The target is an HNH nuclease domain-containing protein from bacteria.

Target sequence: MKLEDLLHFETDDSCAICGNRGINILTIHHIDGDHNNNVYDNTILLCHNCHHKYHQNRGLSLDDIKKRKENLIRKTLTQYGINAMKIACRNDFGVVAMPFLLFHLLDYGYMSKEENQMGYGEQNDATARFAITCSGKELIEKWF

Starting minibinder sequence: SFEEKLKKFNEMHDKIAKKLEAFAKKVAKGEASEKEAEEIFKDLKKLLKDLGKAASPDHPGELFEMLEKINELFDKLGQLKKILAAQ

Predicted structure:
């Protein structure tokens, strides 16, 4: 999925700070200030008013934005998803889950759905094995 | 039946959990080997096969519980393997 789609999904098409809606008034703000760092956890959707408040030091600090993004990441990835990623950081096998609980992590690029392991006999669609990606490991290290 | 498959899964899970507890004590004493870790990993793969046979969309609550149980064992083994490798 494109970064813009992930950010709009995360906030239901609204400003992450004030909740103001409308595609024409929303911009992608880079939290570290590097406009080349176009990754989900370095970006946040802001309306022009909140973006202006931030750059003018008028009641919206960098720390406020970072705290809000952490809360958004927790909501968007879910606690189940974050816990699955943490387990998969601690073992190379990954986790086994019902796919619908972790499919959103594939869209964000933090986990991958793996085929049956060697020696895994029967296929069924109720479960799948999921492994963490390099990006997923970096996310856990940075935020959790 | 599902109940028979669930009982088999839980019995195997409990056996592996006991092996893992004993292994954890050996790791704490510096007496564990990588061979022992590999044997437990093979047991966990067999338990995963039992989960696959028992898994049913008609029993989502029990499936969730089985998945939590097996992931806990994989996680514990992973943590212990990291400690062992650092020894």
């Amino acid at each position: 999925m494109k970064l813009e789609d992930l950010l709009h999904f995360e906030t239901d098409d609204s400003c992450a700070i004030c909740g103001n809606r409308g595609i024409n008034i929303l911009t992608i703000h880079h939290i570290d200030g590097d406009h080349n760092n176009n990754v989900y956890d370095n970006t946040i959707l802001l309306c022009h008013n909140c973006h202006h408040k931030y750059h003018q030091n008028r009641g919206l600090s960098l720390d406020d934005i970072k705290k809000r993004k952490e809360n958004l990441i927790r909501k968007t990835l879910t606690q189940y998803g974050i816990n699955a990623m943490k387990i998969a950081c601690r073992n190379d096998f990954g986790v086994v889950a019902m796919p619908f609980l972790l499919f959103h992590l594939l869209d964000y690029g933090y986990m991958s759905k793996e085929e049956n392991q060697m020696g895994y006999g029967e296929q069924n669609d109720a479960t799948a094995r999921f492994a963490i990606t390099c990006s997923g490991k970096e996310l856990i290290e940075k935020w959790f | 039946s599902f109940e028979e498959k669930l009982k088999k899964f839980n019995e195997m899970h409990d056996k592996i959990a006991k092996k893992l507890e004993a292994f954890a004590k050996k790791v704490a004493k510096g007496e564990a080997s990588e061979k022992e870790a590999e044997e437990i990993f093979k047991d966990l793969k067999k338990l995963l096969k039992d989960l696959g046979k028992a898994a049913s969309p008609d029993h989502p609550g029990e499936l969730f519980e089985m998945l939590e149980k097996i992931n806990e064992l994989f996680d514990k083994l992973g943590q212990l393997k990291k400690i062992l490798a650092a020894q």

All the structures here are models, and every call on whether binding rose, fell or held was computed rather than measured.

## Mutant 1: Leu67Gln and Asn71Asp

On the prediction, I'd call Leu67Gln with Asn71Asp a heavy loser for binding. In the starting design, our first template, binder Leu67 lay against target Val96, Ala97 and Thr127, while Asn71 touched Val95 and hydrogen-bonded to the Val96 backbone. The mutant could not be placed reliably. Aspartate lacks asparagine's hydrogen-bond donor, which may have mattered, but either mutation could have been responsible.

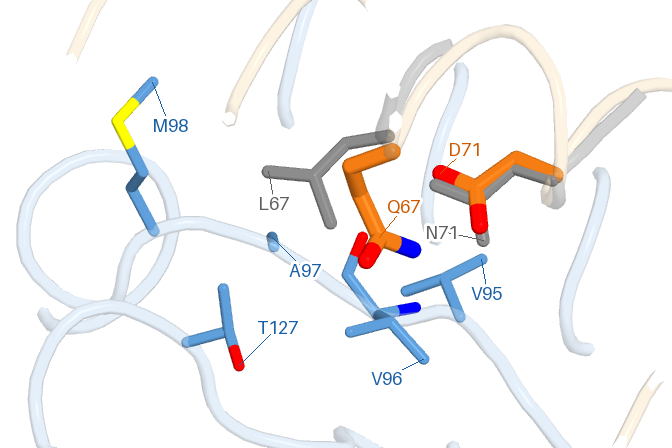
Leu67Gln and Asn71Asp laid onto the template's pose near target Val95 to Met98 and Thr127, with old side chains gray, new ones orange and target residues blue. In every panel, a dashed line is a polar contact in that particular model; the text goes by what most predictions agree on, which may be fewer bonds.

## Mutant 2: Lys49Arg

After Lys49Arg, the binder was predicted to hold the target far more loosely than the template did. Lys49, on the binder's second helix, had rested against target Tyr120, and with arginine no dependable binding mode emerged. The charge was unchanged, and the contacts don't explain so large a drop.

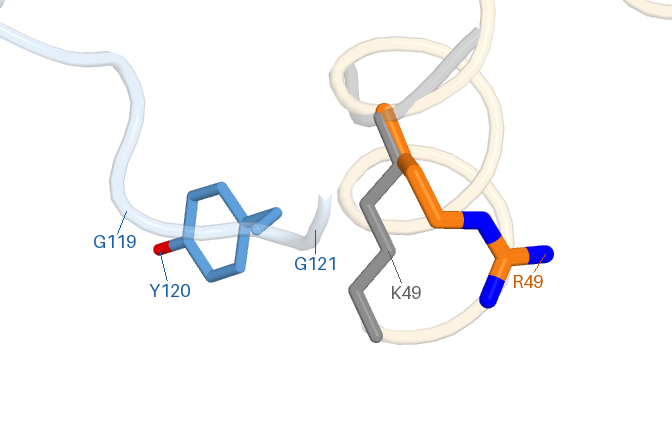
Lys49Arg with target Gly119, Tyr120 and Gly121.

## Mutant 3: Leu51Met and Asp75Gln

Introducing Leu51Met and Asp75Gln gave a decline in predicted binding. Binder Leu51 had only grazed target Thr127, whereas Asp75, on the third helix, sat against Ile87 and formed a salt bridge with Arg90. The mutant's placement was uncertain. I suspect the loss of that charge pair, although the methionine was never tested separately.

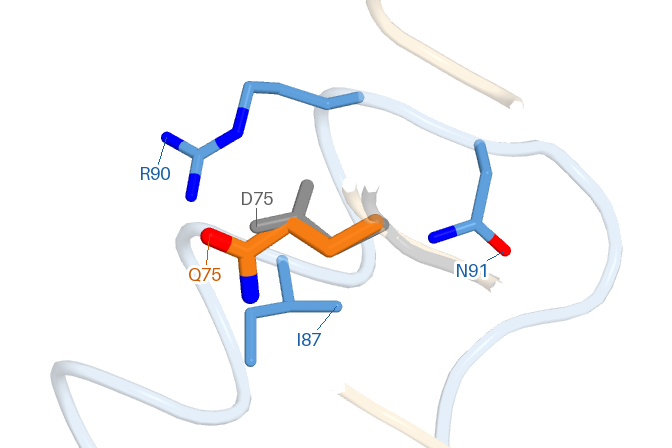
Asp75Gln laid onto the template's pose beside target Ile87, Arg90 and Asn91.

## Mutant 4: Ala55Val and Phe64Val

The calculation placed Ala55Val with Phe64Val far below the template. Binder Ala55, in a loop, had just brushed target Asn124, Ala126 and Thr127, while the Phe64 ring nestled against Tyr80, Met98 and Leu101. No convincing complex was found. Valine is probably too short to cover that hydrophobic patch, though added bulk in the loop could also have hurt.

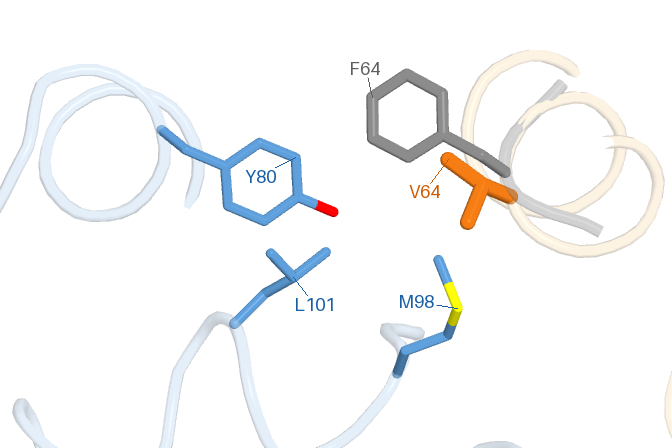
Phe64Val laid onto the template's pose among target Tyr80, Met98 and Leu101.

## Mutant 5: Phe41Tyr

The Phe41Tyr mutant probably bound better, according to the model, and became the template. This residue on the binder's second helix leaned on target Phe93 both before and after. Tyrosine kept the aromatic contact and added a hydroxyl that might suit a partly exposed edge, but no new interaction appeared to explain the gain.

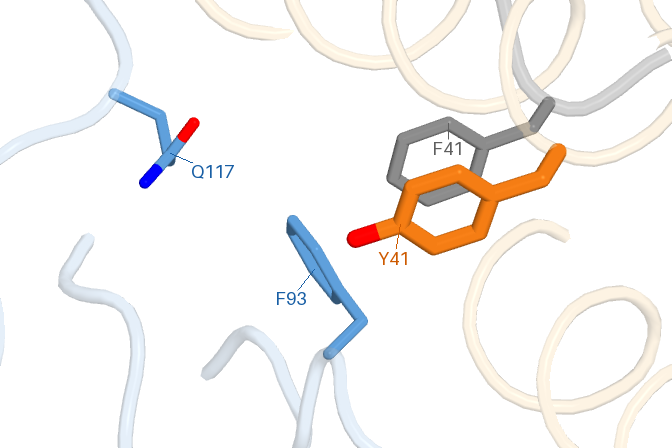
Phe41Tyr with target Phe93 and Gln117.

## Mutant 6: Pro57Leu and Gln79Arg

The mutant with Pro57Leu and Gln79Arg was computed to engage the target more strongly than the template, and both mutations were carried forward. Pro57, in the binder's loop, had made no lasting contact, but leucine reached target Ala126. Arg79 lay against target Arg90 as the glutamine had, now bringing two positive charges close together. The new hydrophobic contact seems the likelier benefit, though the pair cannot be separated.

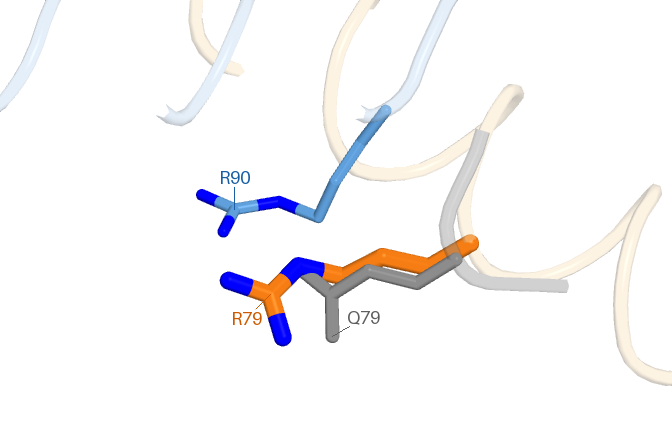
Gln79Arg next to target Arg90.

## Mutant 7: Leu67Met and Phe74Ile

I'd call Leu67Met with Phe74Ile a predicted loser, by a wide margin. Binder Met67 kept leucine's contacts with target Val96, Ala97 and Thr127 and added Met98, while Ile74 still met Phe93. Binder Lys45 also picked up Phe93, and Asn71 settled against Val96. The extra contacts don't account for the fall, though a β-branched isoleucine may have replaced the aromatic ring poorly.

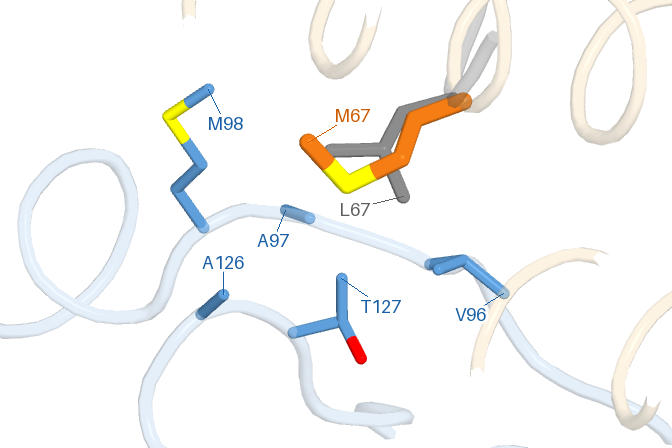
Leu67Met with target Val96, Ala97, Met98, Ala126 and Thr127.

## Mutant 8: Lys53Glu and Phe64Leu

With Lys53Glu and Phe64Leu, the modelled grip was much looser than the template's, and no trustworthy pose was obtained. Binder Lys53 had no persistent partner, whereas Phe64 had covered target Tyr80, Met98 and Leu101. Together with the valine result, this suggested that the patch needs a broad ring more than just a hydrophobic group. The charge reversal at 53 remained a possible contributor.

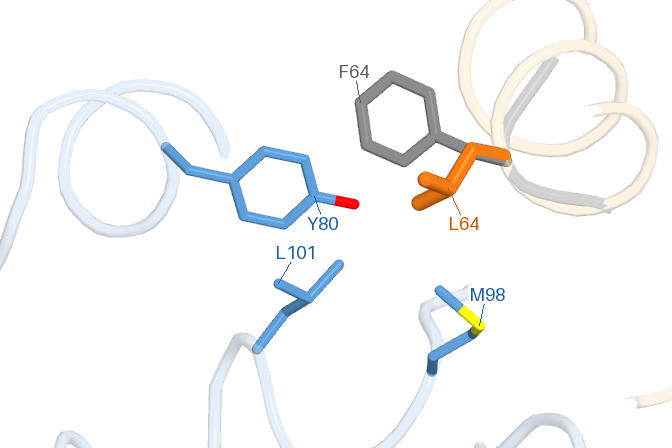
Phe64Leu with target Tyr80, Met98 and Leu101.

## Mutant 9: Leu67Glu and Phe74Met

Introducing Leu67Glu and Phe74Met brought an improvement in predicted binding, and this mutant became the template. Binder Glu67 lay along target Val96, Ala97 and Met98 and, unlike leucine, hydrogen-bonded to the Met98 backbone and to Thr127. Met74 retained Phe93 and also reached Asn91. Nearby, binder Leu51 closed onto Val96 and Thr127, and Ala55 onto Thr127, which Leu63 left.

My reading was that this apparently greasy site held polar groups that leucine could not satisfy, although Met74 may have shared in the gain.

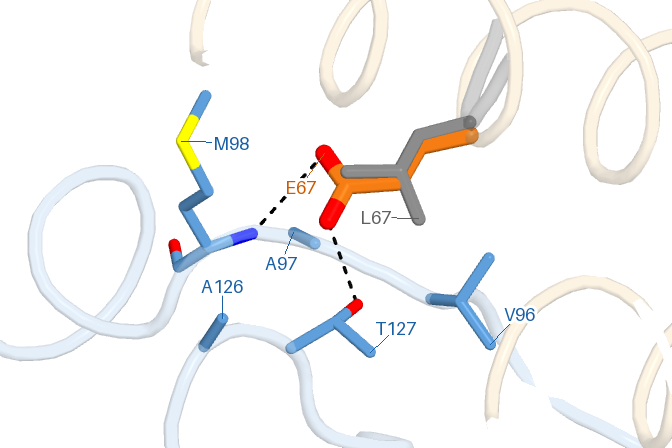
Leu67Glu with target Val96, Ala97, Met98, Ala126 and Thr127.

## Mutant 10: Lys53Asp and Glu67Tyr

The prediction put Lys53Asp with Glu67Tyr well below the template. Binder Asp53 merely skimmed target Tyr120. Tyr67 stayed against Val96 through Met98 and bonded to Thr127, but traded the Met98 backbone hydrogen bond for one to the Ala126 backbone. Binder Leu57 gained Asp125 and Glu68 bonded to Tyr80, while Leu51 lost Val96 and Thr127, and Ala55 lost Thr127. The large ring may have propped the surfaces apart, though Asp53 could not be excluded.

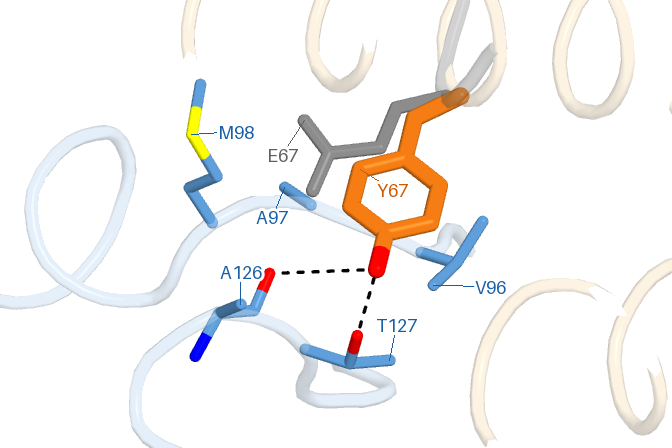
Glu67Tyr with target Val96, Ala97, Met98, Ala126 and Thr127.

## Mutant 11: Glu67Met

The Glu67Met mutant was expected to bind far worse. Methionine covered target Val96, Ala97, Met98 and Thr127 but made neither of glutamate's hydrogen bonds. Binder Leu63 regained Thr127, while Leu51 and Ala55 slipped off it and Leu57 left Met98. As a single mutation between side chains of similar length, this was good evidence that the polar head mattered, perhaps also by holding the neighboring contacts in register.

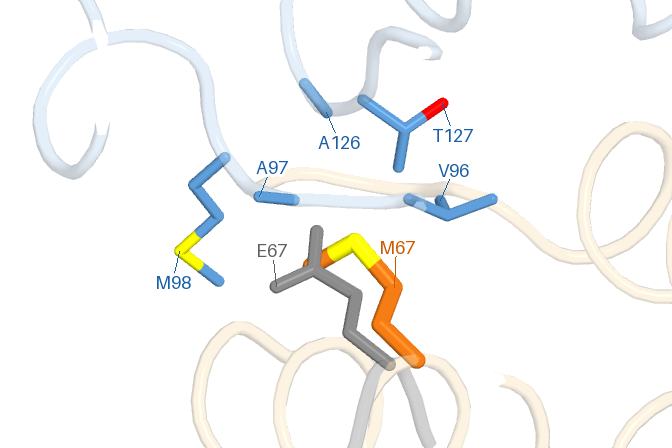
Glu67Met with target Val96, Ala97, Met98, Ala126 and Thr127.

## Mutant 12: Leu48Met

In the model, the Leu48Met mutant engaged the target about as strongly as the template, and it was not kept. Binder Leu48 had touched target Phe93 and Tyr120; methionine held Phe93 and exchanged Tyr120 for Val96. One hydrophobic contact apparently compensated for the other.

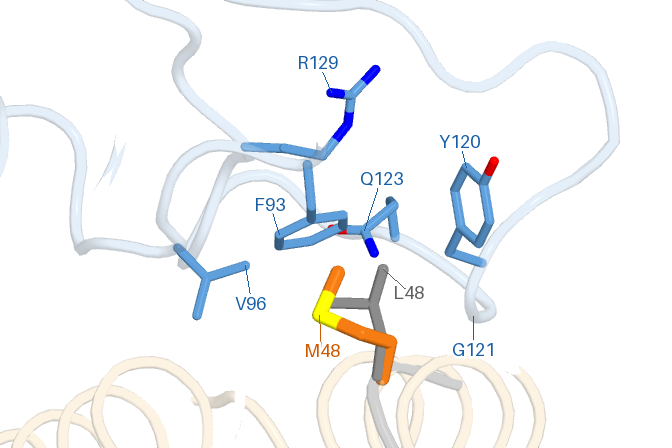
Leu48Met with nearby target residues, including Phe93, Val96 and Tyr120.

## Mutant 13: Lys53Glu and Leu63Trp

I'd call Lys53Glu with Leu63Trp a severe loser for predicted binding. Binder Leu63 had fitted against target Met98 and Ala126, with Lys53 making no stable contact, and the mutant found no well-defined position. An indole may be too large there. However, every mutant with an acid at 53 had fared badly, always with a second mutation, so the blame was ambiguous.

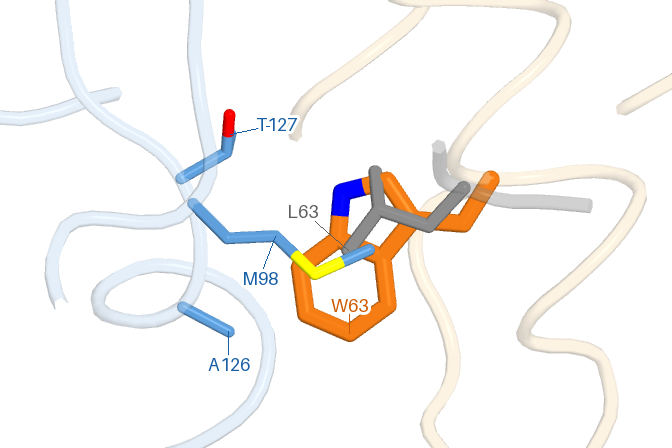
Leu63Trp with target Met98, Ala126 and Thr127.

## Mutant 14: Asn71Tyr

After Asn71Tyr, the predicted hold on the target was far weaker than the template's, with no credible docked arrangement. Binder Asn71 had sat against target Val95 and hydrogen-bonded to the Val96 backbone. Reading the edge of a strand takes a polar group at just the right distance, and tyrosine probably both overshot and crowded the site.

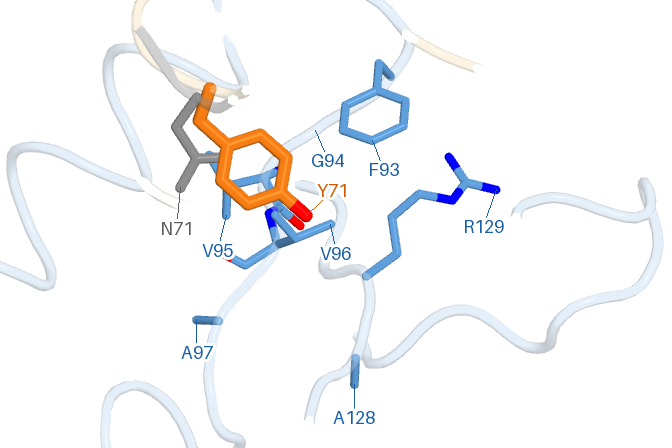
Asn71Tyr laid onto the template's pose beside target Phe93 to Ala97, Ala128 and Arg129.

## Mutant 15: Lys53Ser and Glu67Asp

Introducing Lys53Ser and Glu67Asp produced no real shift in computed binding, so the template stood. Binder Ser53, like lysine, had no regular partner. Asp67 packed less against target Met98 but preserved the hydrogen bonds to its backbone and to Thr127. Binder Ala55 lost Thr127 and Leu57 lost Met98, while Leu63 gained Thr127 and Glu68 bonded to Tyr80. The shorter acid seemed sufficient with those hydrogen bonds intact.

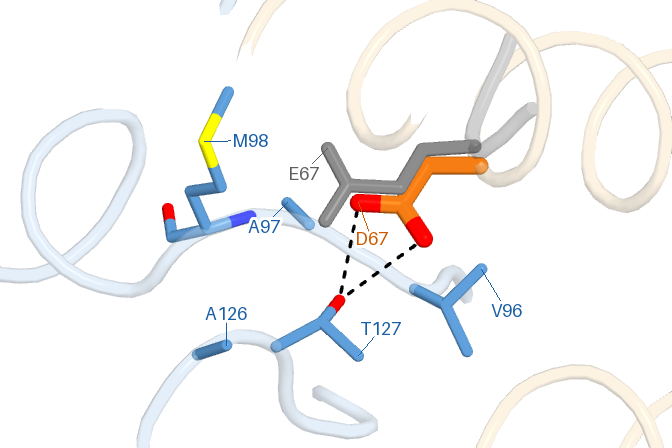
Glu67Asp with target Val96, Ala97, Met98, Ala126 and Thr127.

## Mutant 16: Lys49Tyr and Asn71Ile

The calculation ranked Lys49Tyr with Asn71Ile far beneath the template and could not settle on a pose. By then binder Lys49 had no consistent target contact, while Asn71 still bonded to the target's Val96 backbone, which an isoleucine side chain cannot do. That fitted the other replacements of Asn71, but position 49 had also proved sensitive on its own.

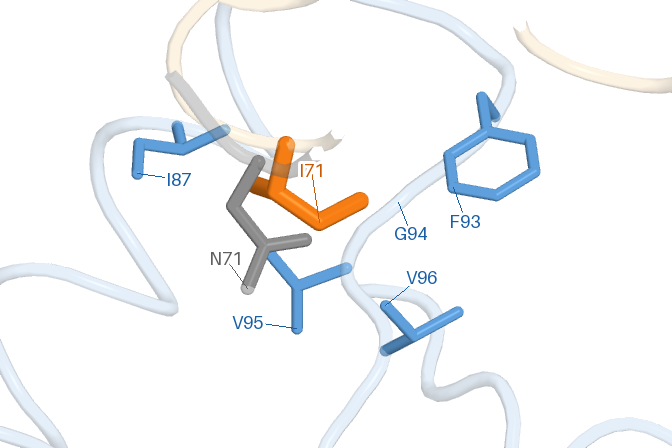
Asn71Ile laid onto the template's pose near target Ile87 and Phe93 to Val96.

## Mutant 17: Glu67His and Glu68Asp

The mutant with Glu67His and Glu68Asp probably bound about equally, going by the prediction, and was not adopted. Binder His67 lay against target Val96 through Met98 and Thr127, and kept the hydrogen bonds to the Met98 backbone and Thr127. Asp68 gave up glutamate's faint touch on Tyr80, Leu57 gained Asp125, and Leu51 lost Thr127. I inferred that position 67 needed the right hydrogen-bond geometry more than a negative charge.

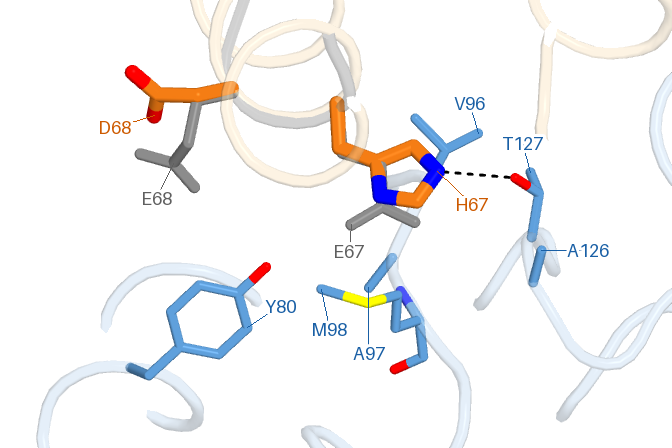
Glu67His and Glu68Asp with target Tyr80, Val96 to Met98, Ala126 and Thr127.

## What the target wants

The best design was mutant 9, carrying Phe41Tyr, Pro57Leu, Leu67Glu, Phe74Met and Gln79Arg. It was predicted to bind far better than the starting design, with a confidently modelled interface.

Final sequence: SFEEKLKKFNEMHDKIAKKLEAFAKKVAKGEASEKEAEEIYKDLKKLLKDLGKAASLDHPGELFEMEEKINELMDKLGRLKKILAAQ

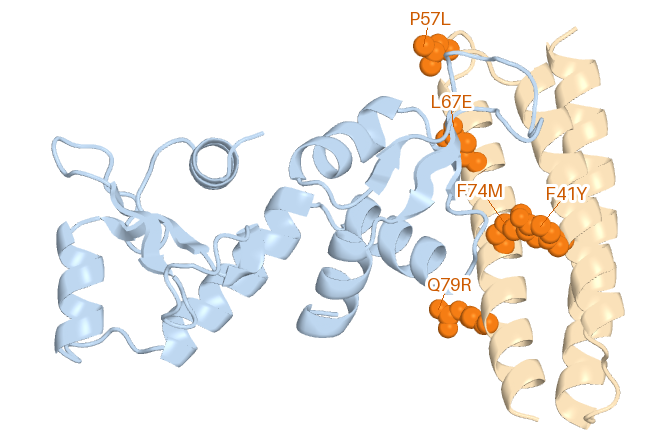
The final complex, with the target pale blue, the binder pale orange and side chains that differ from the start as orange spheres.

The predictions favored two polar anchors on the binder's third helix. One was Asn71, bonding to the target's Val96 backbone. The other was a residue at 67 that bonded to both the Met98 backbone and Thr127: glutamate, aspartate and histidine did so, whereas methionine and tyrosine did not. Polarity alone was no guarantee, since glutamine fared badly when paired with Asn71Asp.

Around these anchors, the models favored hydrophobic side chains of fitting size. Binder Phe64 covered target Tyr80, Met98 and Leu101, and leucines at 57 and 63 met Met98 and Ala126. Tyr41, Met74 and either leucine or methionine at 48 gathered around target Phe93. Binder Leu51 and Ile70 lay on Val96, the backbones of Gly52 and Ala55 bonded to Asn124, and Asp75 supplied the salt bridge to Arg90.

The clearest things to avoid, on predicted binding, were methionine at 67, tyrosine at 71 and arginine at 49, each tested alone. Shrinking Phe64, enlarging Leu63, neutralizing Asp75, and placing isoleucine at 74 or an acid at 53 also looked unfavorable, though that evidence came only from double mutants.